User: The binder, a nanobody, covers a mostly helical surface of a bacterial HPt domain-containing protein, where acidic side chains flank a hydrophobic patch.

Target: MDFKHLANELGVGEDIFIELVDSWINSTGEDIVTLESVRDASDINKAVDYAHKIKGASFQLGFNEIAEVAKSVEIRARSGSIEGLAAALGELRTKRVEIMEFRKNFPTHA

Starting binder: QVQLVETGGGLVQPGGSLRLSCTASGFTIRGKLATWYRQAPGKQRELVAVIRAGDGRTNYTDSVRGRFTISRDNTKNMVYLQMNSLKPEDTAVYYCNVGFLDSWGQGTQVTVSS

Folding the sequences together gives this model.
């Protein structure tokens, strides 16, 4: 993960990019908790909506691997299935922690 | 229902000023990062300014620093963008977003032309 490169790709300074990363960490954490509440197909629209949200936010910052995991959840949910949701949530939690560790170790000027 | 509505755009001469407003409903902005973006025809949407609604800390892209000021009113659940010393290259549709919401408003058109 290279925040300098991703900030440049987004056309922003590194100080702005880390603000976006901090916001993404918070938002995605809340969205993962919401997705964990999905127990069966009766909550399928929640799975679609929140997977779509994580996907969009992740693509926006260039977190493409994370976005692809969320996209796979969204696609399965749109077809009526939450099969694989628990595994995908585990992967999303792991990748979120990786972003948090990289953020923690990223040099700042403020 | 979660919604963001941008207002305050218009046609203005170079050197002029406009104040954009973003009304958030269905959620509270407090504790979230609020952002203004802009998109000119045929170009990618670009970030302009950010504010942490909780403490009011701001940041800006270099192209607008010193000319634009982002602010918020937590009581009214609103985000603002004061744009001064406007240039033709500021011409775009301006959008706000808060907390990486998936829904975008219609935006508000800003046109800077003589």

Numbering runs sequentially along each chain, not by an antibody scheme. What are the edits judged on?

Model: All structures and outcomes here are computed, so the verdicts reflect predicted interfaces, not measured affinities. Each variant is compared with the parent, the best design so far.

User: The binder's Arg52, in CDR2, forms a salt bridge with target Glu19. Is Arg52 to Asn beneficial, detrimental or neutral?

Model: Strongly detrimental, by prediction. No reliable bound pose emerges. Asn is short and uncharged, so it probably offers too little to replace the bridge.

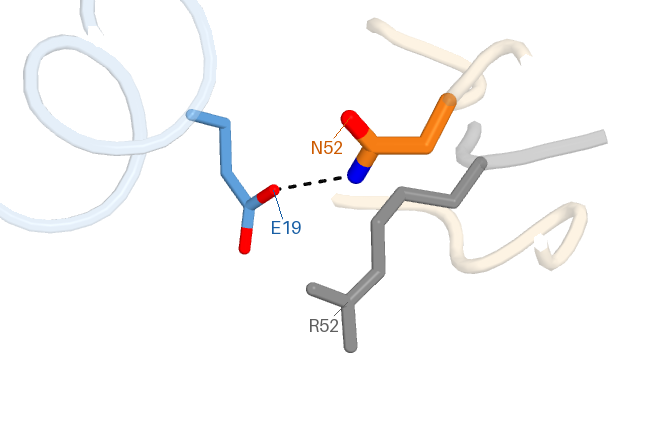
Arg52 to Asn near target Glu19, with the old side chain gray, the new one orange and target residues blue. Throughout, dashed lines are the polar contacts of just the one model drawn; a bond that most other predictions lack is treated as absent in the text.

User: Leu101 in CDR3 only grazes target Lys53. How does Leu101 to Asp affect the bound state?

Model: It is predicted to be destabilised. Despite its opposite charge, Asp also just grazes Lys53, so the contacts leave the loss unexplained.

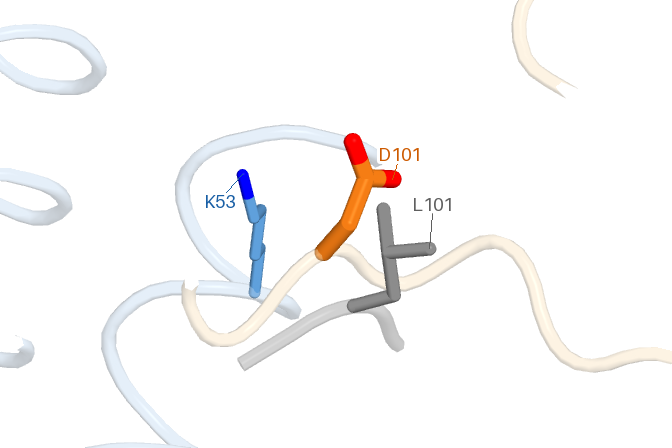
Leu101 to Asp near target Lys53.

User: At those same positions, is binding worse or better with Arg52 to Trp plus Leu101 to Ile?

Model: Better, as modelled, and this becomes the parent. Trp52 hydrogen-bonds to target Glu19 and lies against Asp22 and Ser23, while Ile101 hardly meets Lys53. The broad ring may more than repay the lost bridge, though neither edit is tested alone.

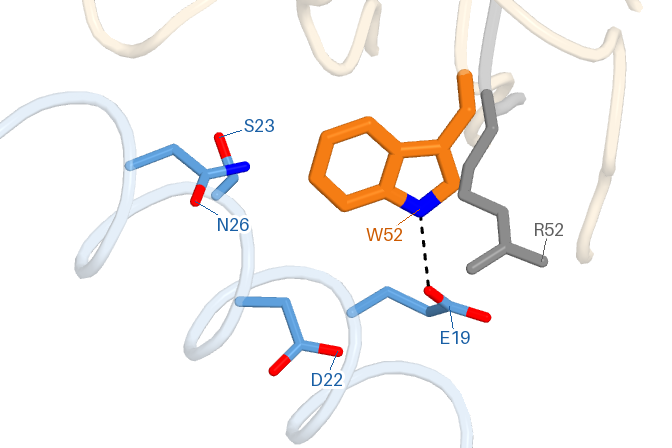
Arg52 to Trp among target Glu19, Asp22, Ser23 and Asn26.

User: Leu33 in CDR1 rests on target Glu19, Leu20 and Ser23. Does Leu33 to Arg help or harm?

Model: It harms predicted binding badly, leaving no dependable pose. A long, charged side chain probably cannot reproduce leucine's fit against Leu20.

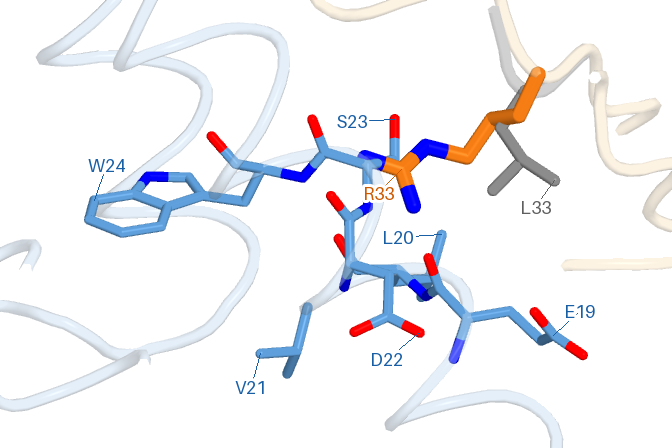
Leu33 to Arg, overlaid on the parent's pose, near target Glu19, Leu20 and Ser23.

User: Lys32 in CDR1 forms a salt bridge with target Glu30. What does Lys32 to Ile do to recognition?

Model: Predicted recognition suffers greatly, and the binder has no clear placement. Ile has no charge to offer Glu30, which is the likely cause.

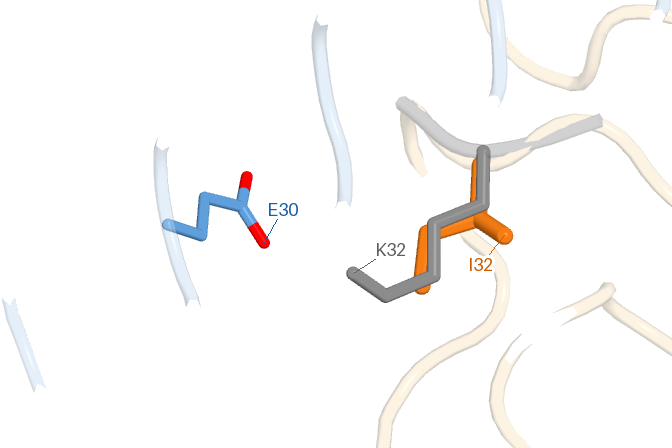
Lys32 to Ile, overlaid on the parent's pose, near target Glu30.

User: In this parent, Arg57 in CDR2 pairs with the charge of target Glu19. Which label fits Arg57 to Phe?

Model: Severely detrimental in the prediction, with no trustworthy pose. Phe cannot form a salt bridge, and this one may matter especially now that binder position 52 is uncharged.

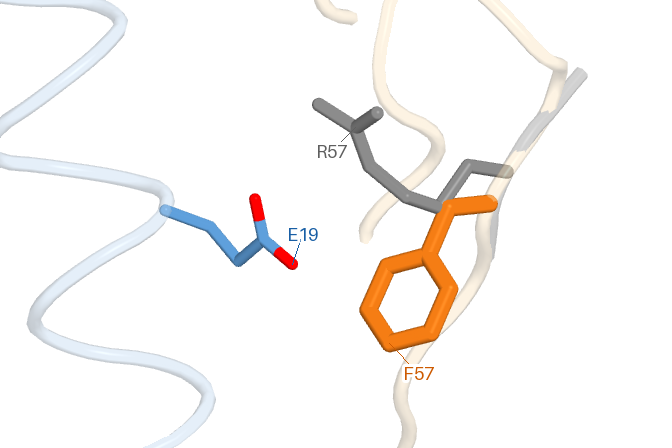
Arg57 to Phe, overlaid on the parent's pose, near target Glu19.

User: Leu33 sits on target Glu19, Leu20 and Ser23, and Val50 in CDR2 brushes target Ile16. How does the bound state fare with Leu33 to Ile plus Val50 to Met?

Model: It is heavily destabilised in the model, and no convincing pose remains. Ile branches closer to the backbone and Met is longer than Val, so either could upset the packing.

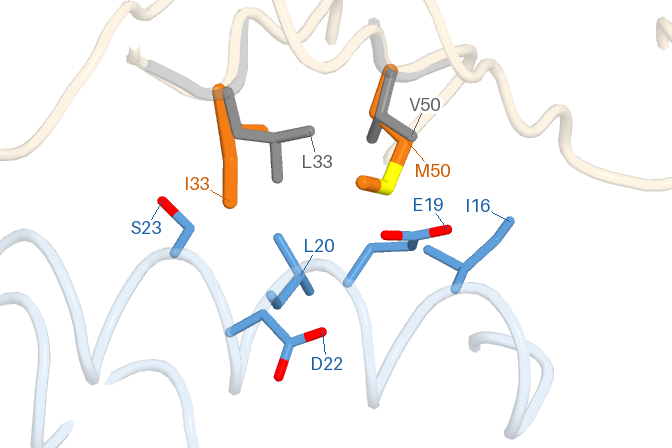
Leu33 to Ile and Val50 to Met, overlaid on the parent's pose, near target Ile16, Glu19, Leu20 and Ser23.

User: Is binding worse or better with Leu33 to Ala alone, against that same Glu19, Leu20 and Ser23 patch?

Model: Far worse, by prediction, with the pose uncertain. A methyl group probably leaves empty the space that leucine fills.

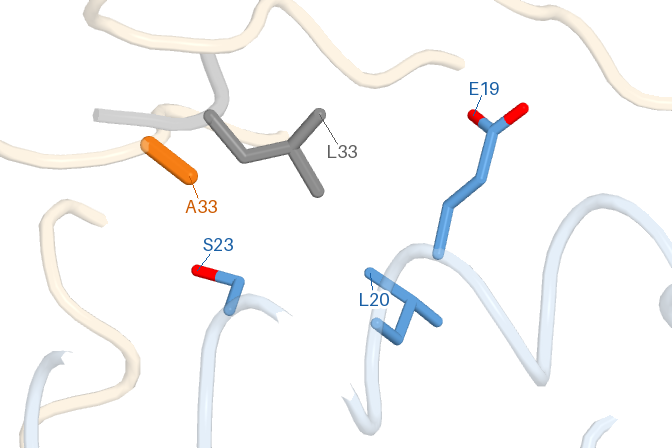
Leu33 to Ala near target Glu19, Leu20 and Ser23.

User: Asn59 in CDR2 hydrogen-bonds to target Asp15 and leans on Ile16, while Ile101 skims target Lys53. Does Asn59 to Tyr plus Ile101 to Lys help or harm?

Model: The pair is predicted to do great harm, and yields no credible pose. Tyr may crowd its site, or Lys may repel Lys53; this variant cannot separate the two.

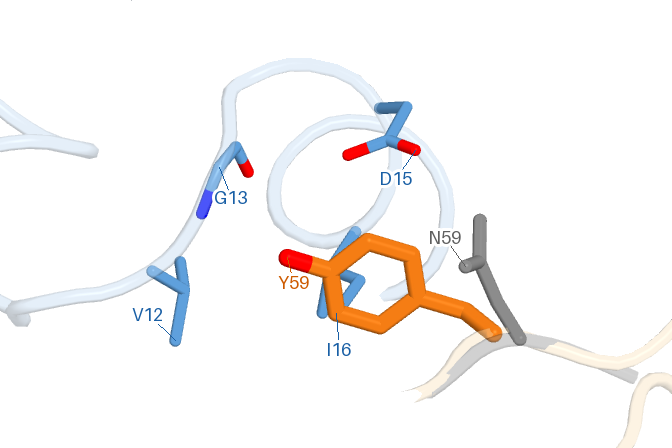
Asn59 to Tyr, overlaid on the parent's pose, near target Val12, Asp15 and Ile16.

User: How is recognition affected if Lys32, the partner of target Glu30, takes the edit Lys32 to His?

Model: It suffers sharply in the model, with no settled pose. His is shorter and mostly neutral, so it is probably a poor partner for Glu30.

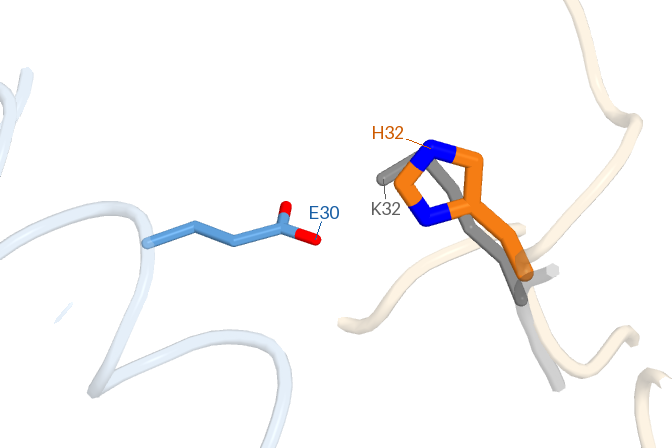
Lys32 to His, overlaid on the parent's pose, near target Glu30.

User: Gly99 in CDR3 makes backbone hydrogen bonds to target Ser27 and Lys53. Is Gly99 to Asp beneficial, detrimental or neutral?

Model: Beneficial, as computed, and it is carried forward. Asp keeps both bonds and adds another to Ser27. That seems to outweigh placing a negative charge near target Glu30 and losing the binder's Leu33 contact with Glu19.

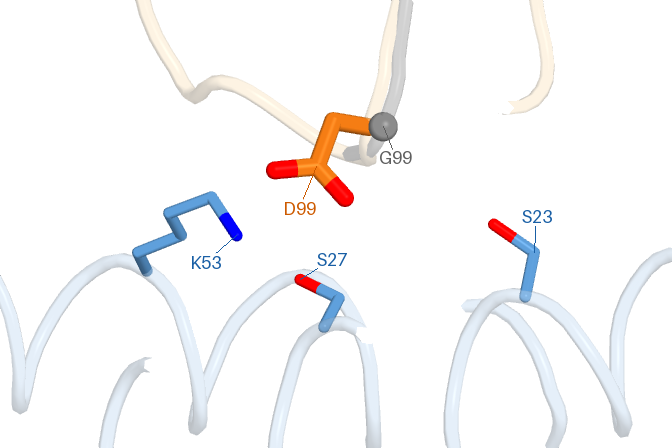
Gly99 to Asp among target Ser23, Ser27 and Lys53.

User: Trp52 hydrogen-bonds to target Glu19 and covers it, Asp22 and Ser23, while Ile101 now rests on target Lys53. What happens to the bound state with Trp52 to Ala plus Ile101 to Gly?

Model: It is predicted to be destabilised. Ala scarcely reaches Glu19, and Gly makes no lasting contact. The binder's Asn59 gains packing on Asp15 and its Asp102 a hydrogen bond to target His52. However, the Lys32 salt bridge goes, as does Asp99's backbone bond to Ser27, and Asp99 no longer sits near Glu30. Lost packing and a looser CDR3 could both contribute.

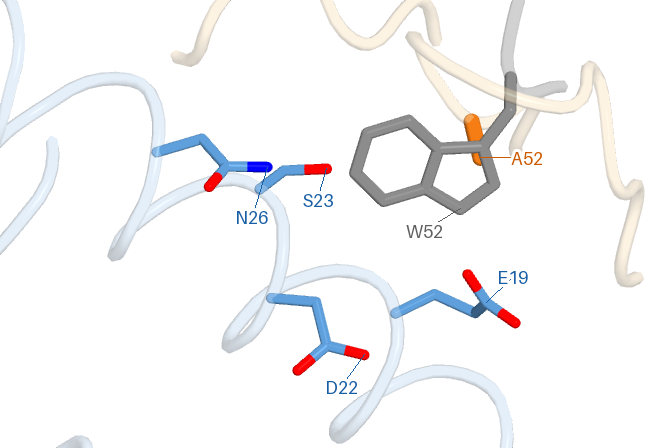
Trp52 to Ala near target Glu19, Asp22, Ser23 and Asn26.

User: Asn59 still contacts target Asp15 and Ile16. Is binding worse or better with Asn59 to Tyr alone?

Model: Much worse in the prediction, with no reliable pose, so this edit is damaging by itself. The large ring probably cannot match the compact amide's fit and hydrogen bond.

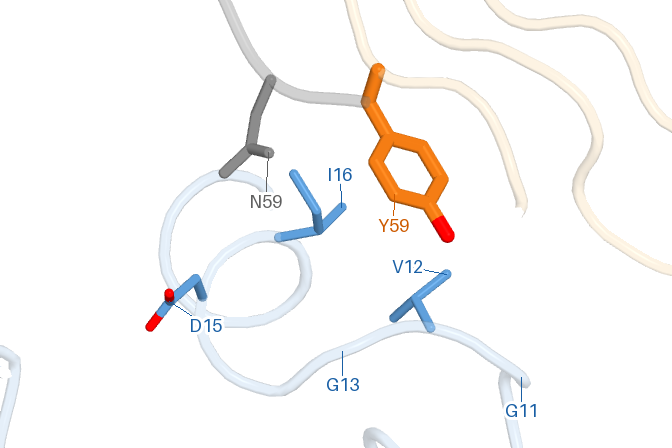
Asn59 to Tyr near target Val12, Asp15 and Ile16.

User: Phe100 in CDR3 nestles against target Leu20, Ser23, Trp24 and Ala57. Does Phe100 to Trp help or harm?

Model: It helps predicted binding, and this is the new parent. Trp keeps those contacts, hydrogen-bonds to Ser23 and reaches target Gln60 and Leu61, which Phe touches in the starting design but not in the parent. The larger ring likely fills this hydrophobic patch better while supplying a polar NH.

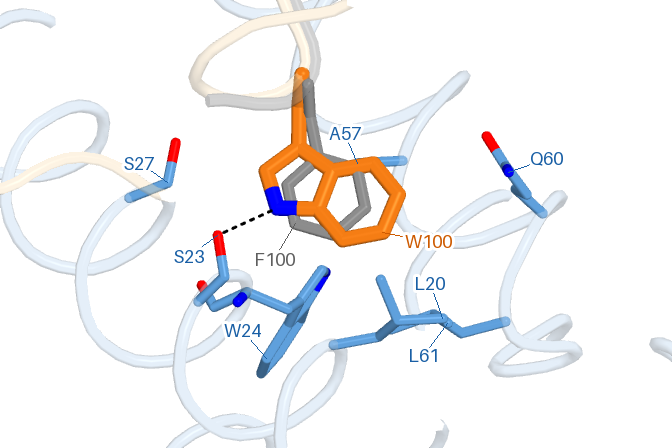
Phe100 to Trp among target Leu20, Ser23, Trp24, Ala57, Gln60 and Leu61.

User: Leu33 now lies on target Leu20 and Ser23, and Asn59 on target Asp15 and Ile16. How do Leu33 to Ile and Asn59 to Ser together affect recognition?

Model: Modelled recognition suffers badly, without a dependable pose. Ser may be too short for Asp15, or Ile the wrong shape. Ile33 appears in both this and an earlier poor variant, but never alone.

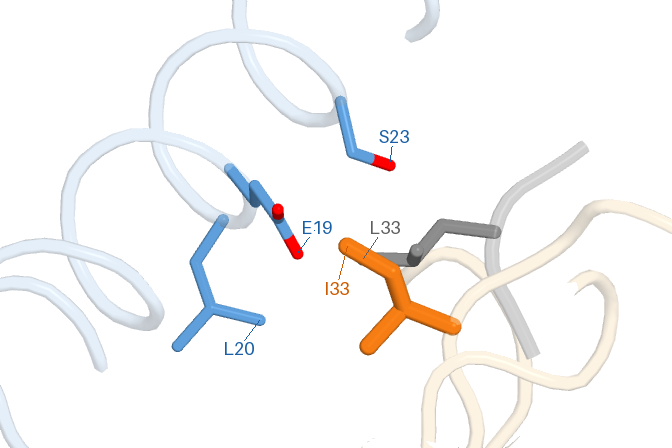
Leu33 to Ile near target Glu19, Leu20 and Ser23.

User: Arg57 bridges to target Glu19, and Asn59 bonds to target Asp15. Which label fits Arg57 to Ser plus Asn59 to Lys?

Model: Highly detrimental, by prediction, with no clear placement. Two polar contacts are disturbed at once, and moving the positive charge along CDR2 apparently does not compensate.

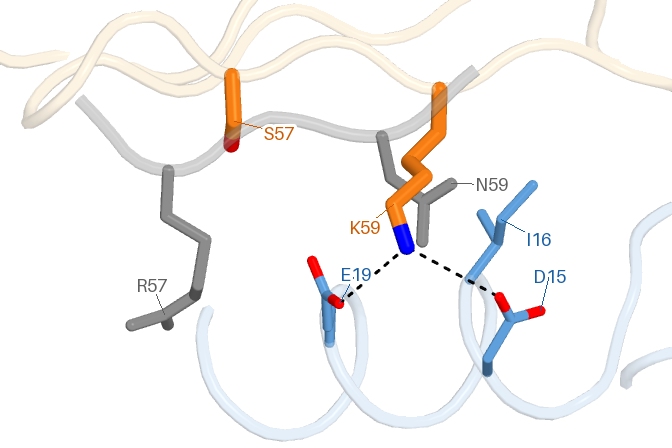
Arg57 to Ser and Asn59 to Lys near target Asp15, Ile16 and Glu19.

User: Asp102 in CDR3 hydrogen-bonds to target His52 and presses against it. What is the impact of Asp102 to Gln on the bound state?

Model: It is essentially unaltered in the model, so the parent stays. Gln keeps the hydrogen bond but not the packing, and the binder's Tyr37 gains packing on target Gln60. The charge therefore seems dispensable here.

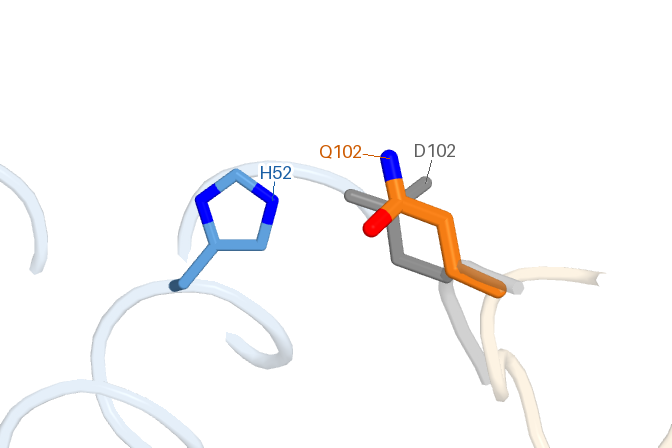
Asp102 to Gln beside target His52.

User: Lys32 bridges to target Glu30 in this parent too. Is binding worse or better with Lys32 to Asn?

Model: Far worse, as computed, with no convincing pose. Like Ile and His, Asn lacks lysine's reach and full charge, which suggests that polarity alone is insufficient.

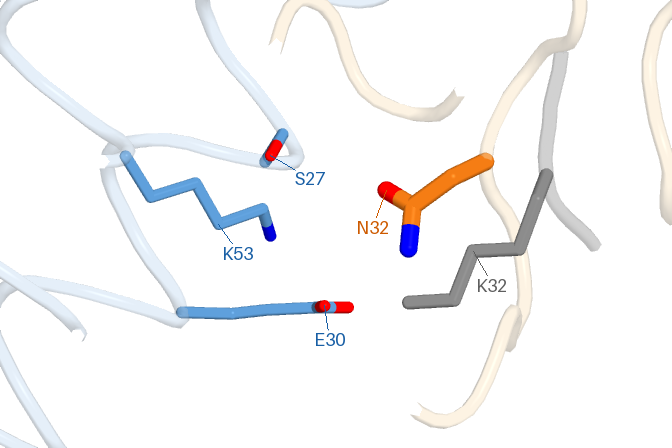
Lys32 to Asn near target Ser27, Glu30 and Lys53.

User: Which design is best overall, and what does this target want?

Model: The best carries Arg52 to Trp, Gly99 to Asp, Phe100 to Trp and Leu101 to Ile. Its interface is confidently modelled and predicted to be far better than the starting one.

Final binder: QVQLVETGGGLVQPGGSLRLSCTASGFTIRGKLATWYRQAPGKQRELVAVIWAGDGRTNYTDSVRGRFTISRDNTKNMVYLQMNSLKPEDTAVYYCNVDWIDSWGQGTQVTVSS

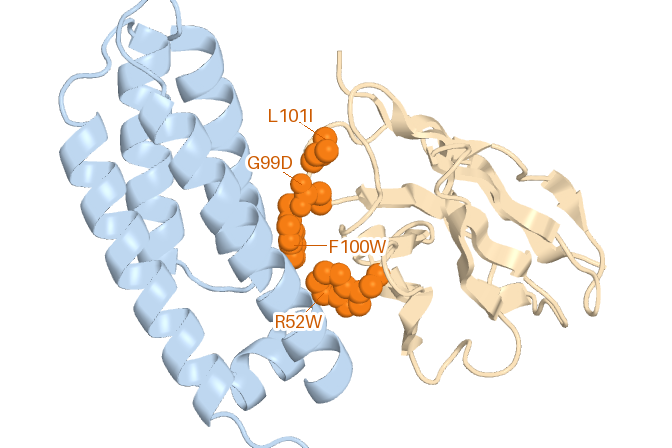
The final complex, target pale blue and binder pale orange, with side chains that differ from the start as orange spheres.

The predictions favor long, positive side chains facing the target's acids: Lys32 for Glu30 and Arg57 for Glu19, with the compact amide of Asn59 for Asp15. Against the hydrophobic patch around target Leu20, they favor Leu33 and Trp100. The best design also has Trp52 lying over target Asp22 and Ser23, and Asp99 bonding to target Ser27. In the binder's framework, Leu47 covers target Val12, Ile16 and Leu20, and Tyr37 bonds to target Gln60, though neither is tested.

At binder position 102, Asp and Gln both supply a hydrogen bond to target His52. The predictions argue against removing the charge at binder positions 32 or 57, shrinking or charging 33, putting a bulky ring at 59, or placing Asn at 52 or Asp at 101.